# Substitutions in a nanobody against TusB

The target is the bacterial sulfurtransferase complex subunit TusB: MAMLHIVNKSPFERVAFESCLNHASAGDSILMIEDAAVGAVKNTRFSESIEAALKDKSVYVLSGDLAARGLSEDRIITGVTAVDYAGFVDLTVDNDTTQSWL

The starting nanobody, numbered sequentially rather than by an antibody scheme: QVQLVESGGGLVQAGGSLRLACIASGRTSDIVAVAWFRQAPGKEREFVAAIRQDDGRAYYGESVKGRFTISRDNAKNTVYLQMNRLKPEDTAVYFCAAIVAIDESEESAELKTFWGQGTQVTVSS

Co-folded model of the target and the binder:
């Protein structure tokens, strides 16, 4: 059974995002919300971590949180999927367990 | 543990209105969001609307935007779905779901989804 991991803190400010990546297993999904959305952007010092996760995990970012931060979807790492809040809710209800990283 | 009971379903003519209620009991202070889904026979479950518990912000599926309104009454632990300008295509069993935080720590929380039993909405032409 695949797990959904949700991260809401910027990887540039908190270690929770790194903890999430270290605990996630192959086939898991990772959803970036709120301030964590900045971790989805191309060409940052964090991009290699996301690109590595994409090799065996599904990675998502909440589109409303990108827009709230002035980040267009064409600026996000190739392979990361932007979802709306309906997609967030669908991801959560489709998994038996969801881990939120604070 | 959170328990959810839906009510307000029924038969209505096209163009009419219904208001569904999702009444929560148990450890309701841990609810993060409440959502409505619907499922018609032979179809996959479809997201209808959601409301965030912390700020009351509402979100809608594309097929219901502008016709449905989700709201809450914290005093009654109840989330409402006001359904206006109903169409035969809205016919389905409507389920509420609560996304609940459990095992909270300073670093993480597990989220678990609790479902109601569903209430039938039938829109006649």
């Amino acid at each position: 059974m695949a797990m959904l991991h949700i991260v809401n803190k910027s990887p540039f400010e908190r270690v929770a995002f790194e903890s999430c990546l270290n605990h996630a297993s192959a086939g898991d999904s990772i959803l970036m919300i709120e301030d964590a959305a900045v971790g989805a952007v191309k060409n940052t010092r964090f991009s290699e971590s996301i690109e590595a996760a994409l090799k065996d995990k599904s990675v998502y970012v909440l589109s409303g949180d990108l827009a709230a931060r002035g980040l267009s979807e064409d600026r996000i790492i190739t392979g990361v999927t932007a979802v709306d809040y309906a997609g967030f809710v669908d991801l959560t209800v489709d998994n038996d367990t969801t881990q939120s990283w604070l | 543990q959170v328990q959810l009971v839906e009510s307000g379903g029924g038969l209505v003519q096209a163009g009419g209105s219904l208001r569904l209620a999702c009444i929560a009991s148990g450890r309701t202070s841990d609810i993060v969001a409440v959502a409505w889904f619907r499922q018609a026979p032979g179809k996959e479950r479809e997201f209808v609307a959601a409301i965030r518990q912390d700020d009351g912000r509402a979100y809608y599926g594309e097929s219901v935007k502008g016709r449905f309104t989700i709201s809450r009454d914290n005093a009654k632990n109840t989330v409402y779905l006001q359904m206006n300008r109903l169409k035969p295509e809205d016919t389905a069993v409507y389920f509420c779901a609560a996304i609940v935080a459990i095992d909270e720590s300073e670093e993480s929380a597990e989220l678990k989804t609790f479902w109601g039993q569903g209430t039938q909405v039938t829109v006649s032409s």

All structures and outcomes here are computed predictions, not laboratory measurements.

## Y59R, S105K and S108Q

Problem: What happens with Y59R in the nanobody's CDR2 loop, plus S105K and S108Q in CDR3?

Solution: The modelled interaction gets weaker, so the starting design remains the current lead. Originally, Y59 rests against target Y85, S105 grazes target L102, and S108 hydrogen-bonds to target Q99. The mutant cannot be placed reliably, leaving its contacts unknown.

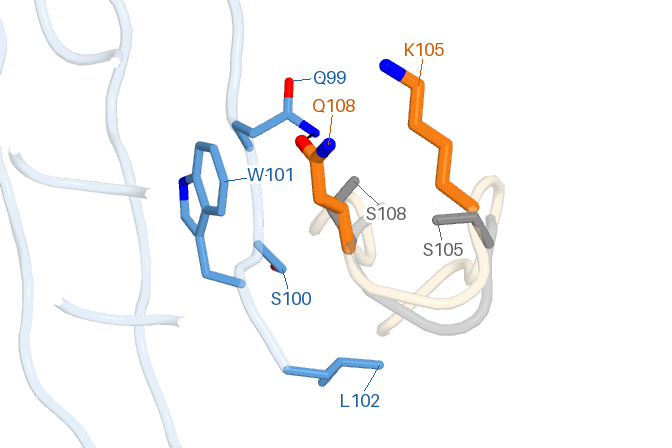
S108Q and S105K, with old side chains gray, new ones orange, and target Q99 through L102 blue. Dashes in these pictures mark polar contacts in a single prediction; the text counts only contacts that most of the models share.

## A33L, Y59N and S108D

Problem: How does A33L in CDR1 fare alongside Y59N and S108D?

Solution: The trio is predicted to diminish binding. In the current lead, A33 and Y59 both lie near target Y85, while S108 bonds to target Q99. The mutant's position is uncertain, and no single substitution can be blamed.

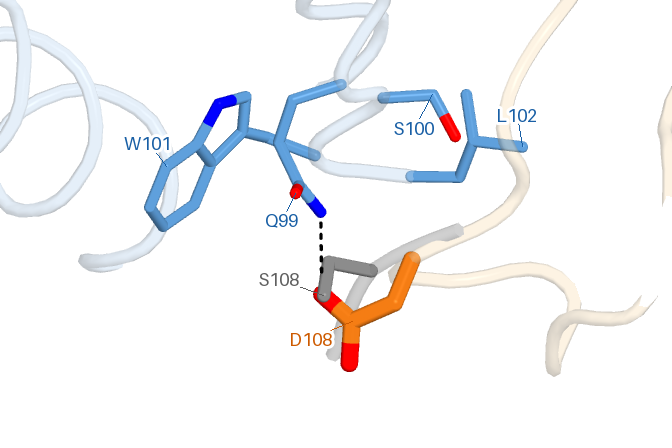
S108D beside target Q99 through L102.

## E107Q

Problem: Does removing a CDR3 charge with E107Q matter?

Solution: Predicted binding holds steady, and E107 stays. Both residues make a backbone hydrogen bond to target L102, which plausibly has little need for the side chain's charge.

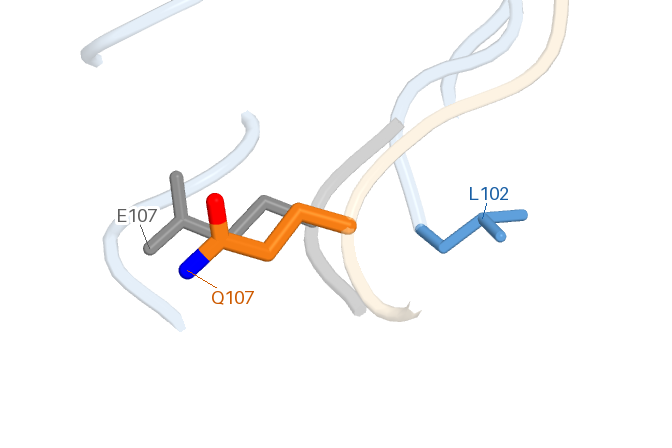
E107Q beside target L102.

## S108D and A109G

Problem: What do the neighboring substitutions S108D and A109G do?

Solution: They are predicted to destabilize the complex. In the current lead, S108 bonds to target Q99, and the A109 backbone to target Q99 and S100. Added charge or glycine's flexibility might disturb this pairing, but the mutant's geometry is too uncertain to tell.

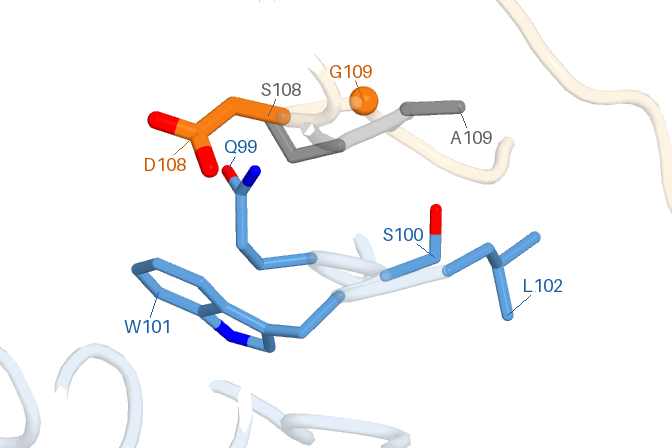
S108D and A109G with target Q99 through L102.

## A109E and L111W

Problem: What follows from A109E and L111W in CDR3?

Solution: The modelled interaction gets stronger, and this mutant becomes the current lead. L111 contacted target T98. Tryptophan keeps that contact and its backbone hydrogen bond while also reaching target I6, F88 and S100. E109 retains the backbone bond to target S100 but loses the one to Q99. The large ring covering hydrophobic surface probably explains the gain, though this pair does not isolate it.

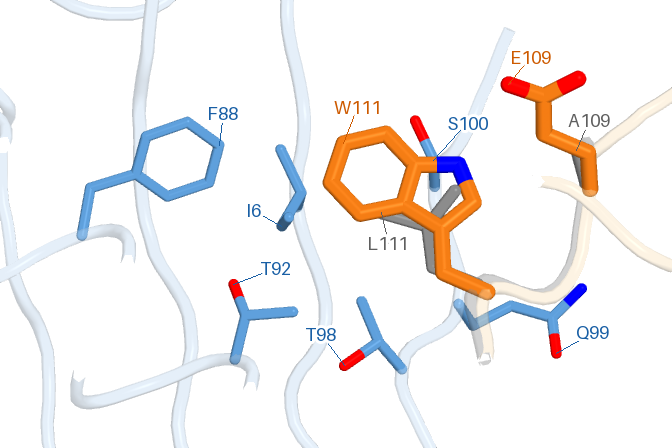
L111W and A109E with target I6, F88, T92 and T98 through S100.

## R52T

Problem: How does CDR2 respond to R52T?

Solution: Predicted binding is about the same, and R52 stays. The shorter threonine only brushes target Y85, where arginine lay against it, and binder A50 loses its Y85 contact too. Those contacts appear to contribute little.

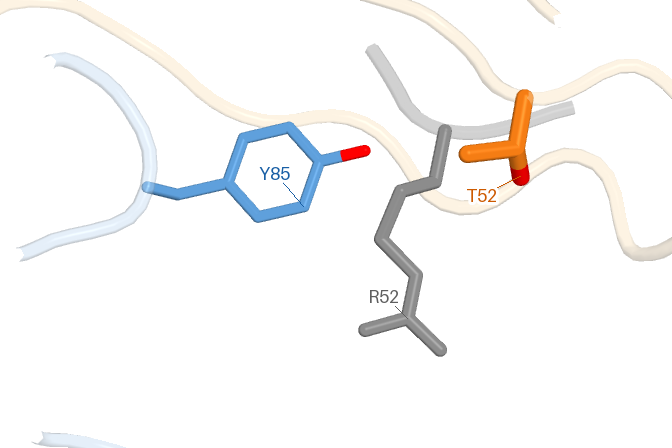
R52T beside target Y85.

## S108F and T113Y

Problem: What about adding aromatics to CDR3 with S108F and T113Y?

Solution: The pair is predicted to diminish binding. F108 still touches target Q99 and W101 but lacks serine's hydrogen bond to Q99. Y113 keeps the contact with target V93 and bonds to T92, while binder I99 loses target T92 and binder R52 loses target Y85. Either the missing hydroxyl at 108 or crowding by tyrosine could be responsible.

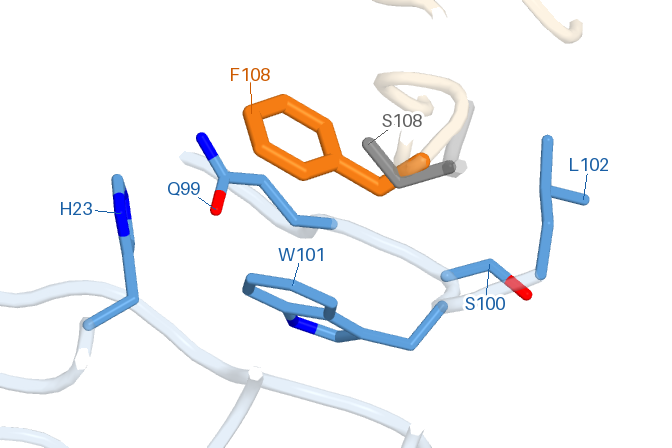
S108F with target H23 and Q99 through L102.

## S105A, E107D and S108D

Problem: How do S105A, E107D and S108D act together?

Solution: The modelled interaction gets much weaker. The original residues line target Q99, W101 and L102, and the mutant has no dependable placement. Every mutant carrying S108D has fared worse, which casts suspicion on aspartate without isolating it.

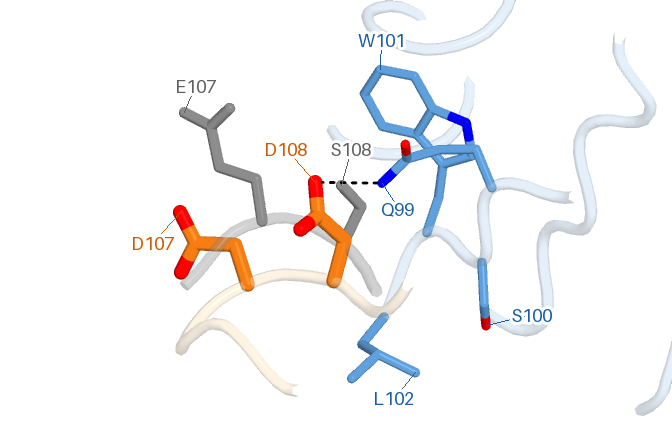
S108D and E107D with target Q99 through L102.

## E110I

Problem: What does exchanging charge for a hydrophobic group with E110I do?

Solution: It is predicted to stabilize the complex and joins the current lead. Glutamate lay against target T97, whereas isoleucine leans on Q99. Nearby, binder E109 gains contact with target L102, and binder K112 hydrogen-bonds to target T97. This stretch of CDR3 seems to settle more closely along the target's strand.

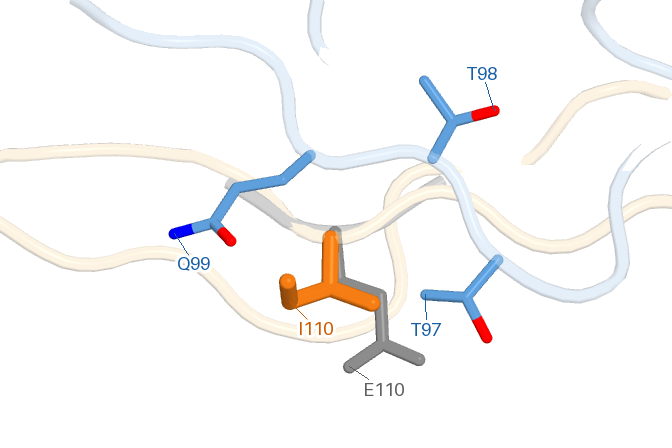
E110I with target T97, T98 and Q99.

## D54I, I102V and S105T

Problem: What comes of D54I in CDR2 with I102V and S105T in CDR3?

Solution: The combination is predicted to boost binding, and all three carry forward. Positions 54 and 102 have no lasting target contact before or after, and 105 still only skims target L102. Binder K112 now also nestles against target T97, but the contacts do not clearly explain the gain.

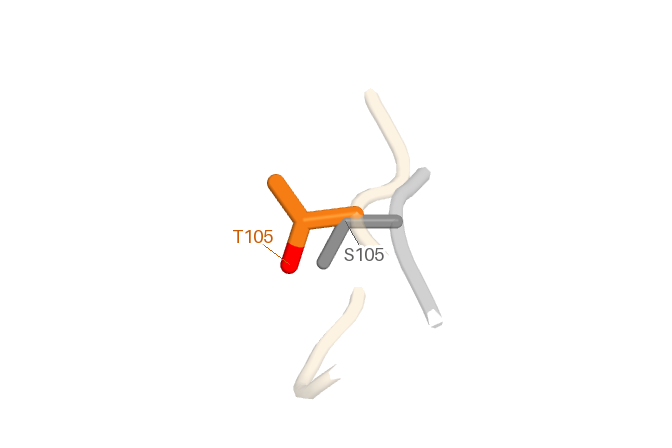
S105T, with no target residue close enough to draw.

## R52E and S108G

Problem: What is the effect of R52E with S108G?

Solution: They are predicted to destabilize the complex severely. E52 hydrogen-bonds to target Y85, and the binder's E109 backbone gains bonds to target Q99 and S100. However, glycine gives up serine's bond to target Q99 and its packing against Q99 and W101. Binder A50, W111 and K112 also lose packing against target Y85, F88 and T97, respectively. The new hydrogen bonds apparently cannot offset a looser fit.

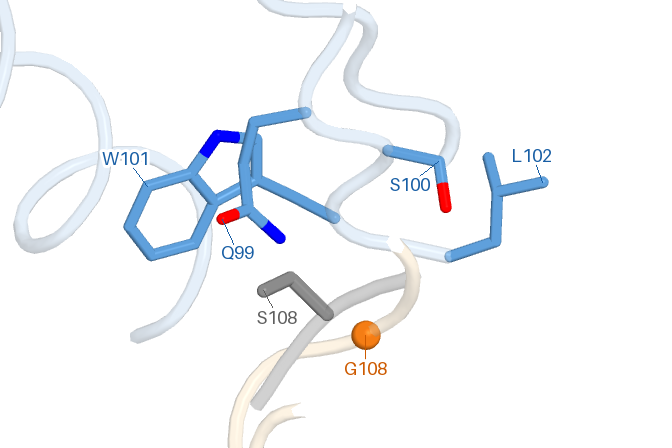
S108G with target Q99 through L102.

## W111L

Problem: What happens when W111L restores the original leucine?

Solution: The modelled interaction becomes far weaker. Leucine keeps the backbone bond to target T98 and touches T92, but no longer reaches I6, F88 or S100. Binder E107 and K112 also lose packing against target W101 and T97. This substitution isolates tryptophan's contribution and suggests that its broad ring matters more than hydrophobicity alone.

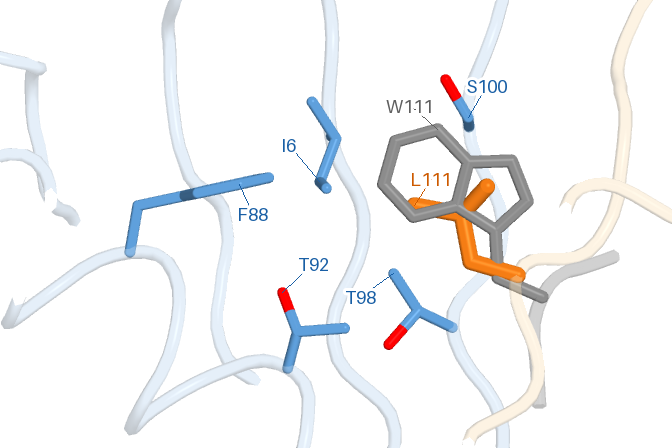
W111L with target I6, F88, T92, T98 and S100.

## A101I

Problem: Does enlarging a CDR3 side chain with A101I matter?

Solution: It is predicted to boost binding and enters the current lead. Neither residue touches the target consistently, and binder E107 loses contact with target W101, so contacts offer no explanation. Isoleucine might help shape the loop.

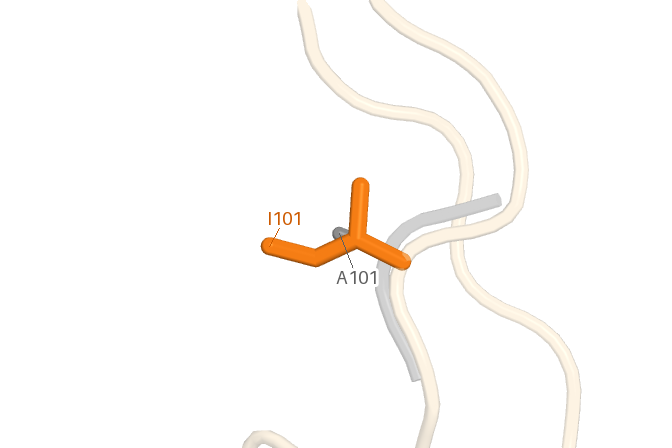
A101I, with no target residue close enough to draw.

## A33G, T105S and T113S

Problem: How does trimming side chains with A33G, T105S and T113S play out?

Solution: The modelled interaction hardly changes, and none is kept. G33 loses a glancing contact with target Y85, S105 still grazes target L102, and S113 still meets target V93. Binder A50 and W111 lose target Y85 and F88, respectively, without evident net cost.

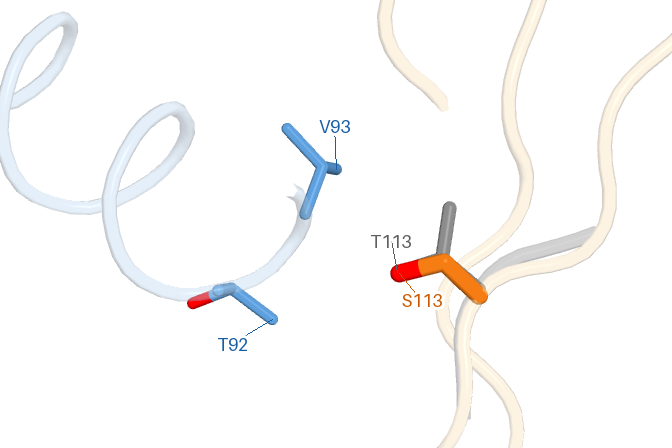
T113S with target T92 and V93.

## Y59G, E107I and W111L

Problem: What results from combining Y59G, E107I and W111L?

Solution: This mutant is predicted to diminish binding sharply. G59 scarcely reaches target Y85, while I107 preserves the backbone bond to target L102. Leucine again forfeits target I6, F88 and S100. Given its effect alone, W111L could account for much of the drop.

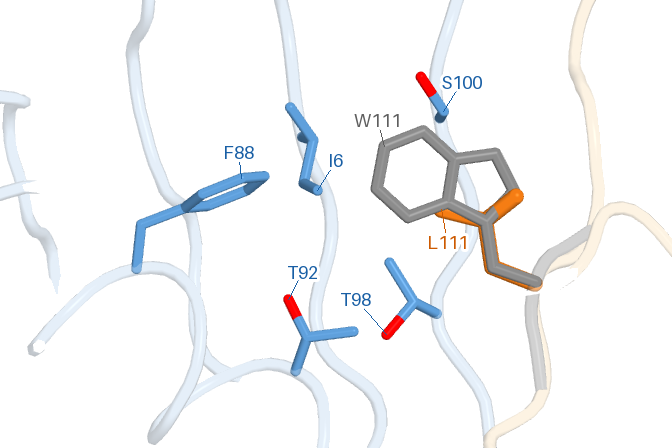
W111L among target I6, F88, T92, T98 and S100.

## Y59A

Problem: What does removing a CDR2 ring with Y59A do?

Solution: Predicted binding is essentially unchanged, and Y59 stays. Alanine still touches target Y85, while binder A50 switches from target Y85 to V89. The tyrosine ring appears dispensable.

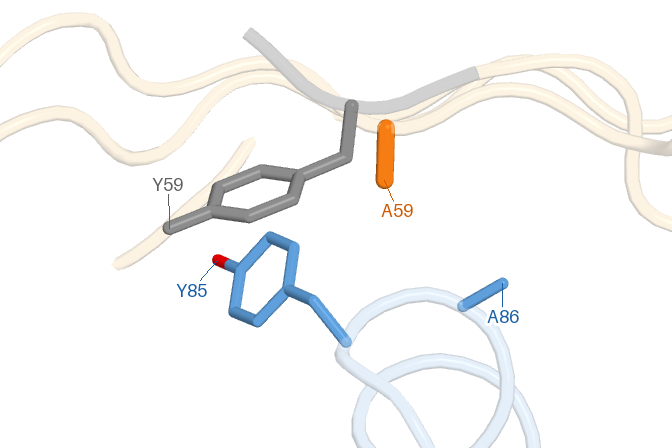
Y59A with target Y85 and A86.

## A50G and S108I

Problem: How does A50G in CDR2 fare with S108I?

Solution: The modelled interaction weakens. Glycine loses alanine's contact with target Y85. Isoleucine lies against target Q99 and W101 but cannot supply serine's hydrogen bond. That echoes S108F, although either substitution may contribute.

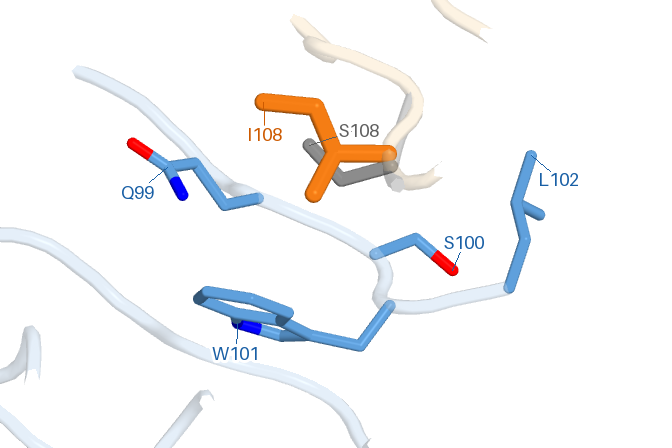
S108I with target Q99 through L102.

## The final design

The best design carries D54I, A101I, I102V, S105T, A109E, E110I and L111W. Its interface is modelled with confidence, and it is predicted to bind far more strongly than the start.

Its sequence: QVQLVESGGGLVQAGGSLRLACIASGRTSDIVAVAWFRQAPGKEREFVAAIRQIDGRAYYGESVKGRFTISRDNAKNTVYLQMNRLKPEDTAVYFCAAIVIVDETEESEIWKTFWGQGTQVTVSS

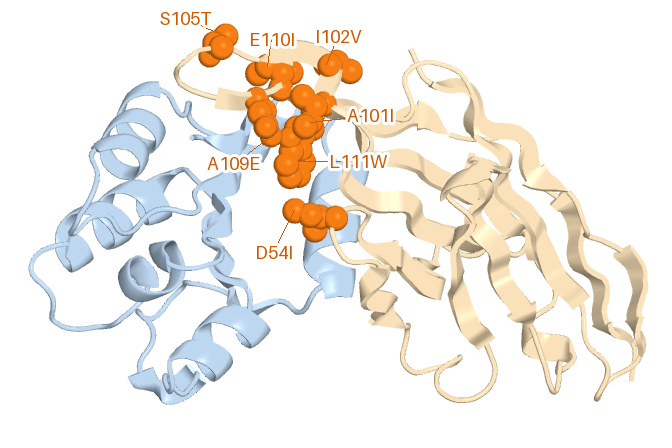
The final complex, with TusB pale blue, the nanobody pale orange, and changed side chains as orange spheres.

## What TusB wants from a binder

The predictions favor a CDR3 that runs along the target's last strand, with backbone hydrogen bonds from binder positions 107, 109 and 111 to target L102, S100 and T98. The clearest preference is tryptophan at 111, reaching toward target I6 and F88. Isoleucine is favored at 110, against target Q99, and at 101, away from direct contact. Serine's small size and hydroxyl seem to suit 108, although that position was never changed alone.

On the target's helix, framework residues F37, F47 and W115 cover target A86, V89 and V93, and binder R45 forms a salt bridge with target D94. These contacts persist but were never tested by substitution. Binder positions 52 and 59, beside target Y85, tolerate threonine and alanine, respectively.

The predictions argue against shrinking W111 to leucine and, more tentatively, against replacing S108 with anything acidic, bulky or as flexible as glycine.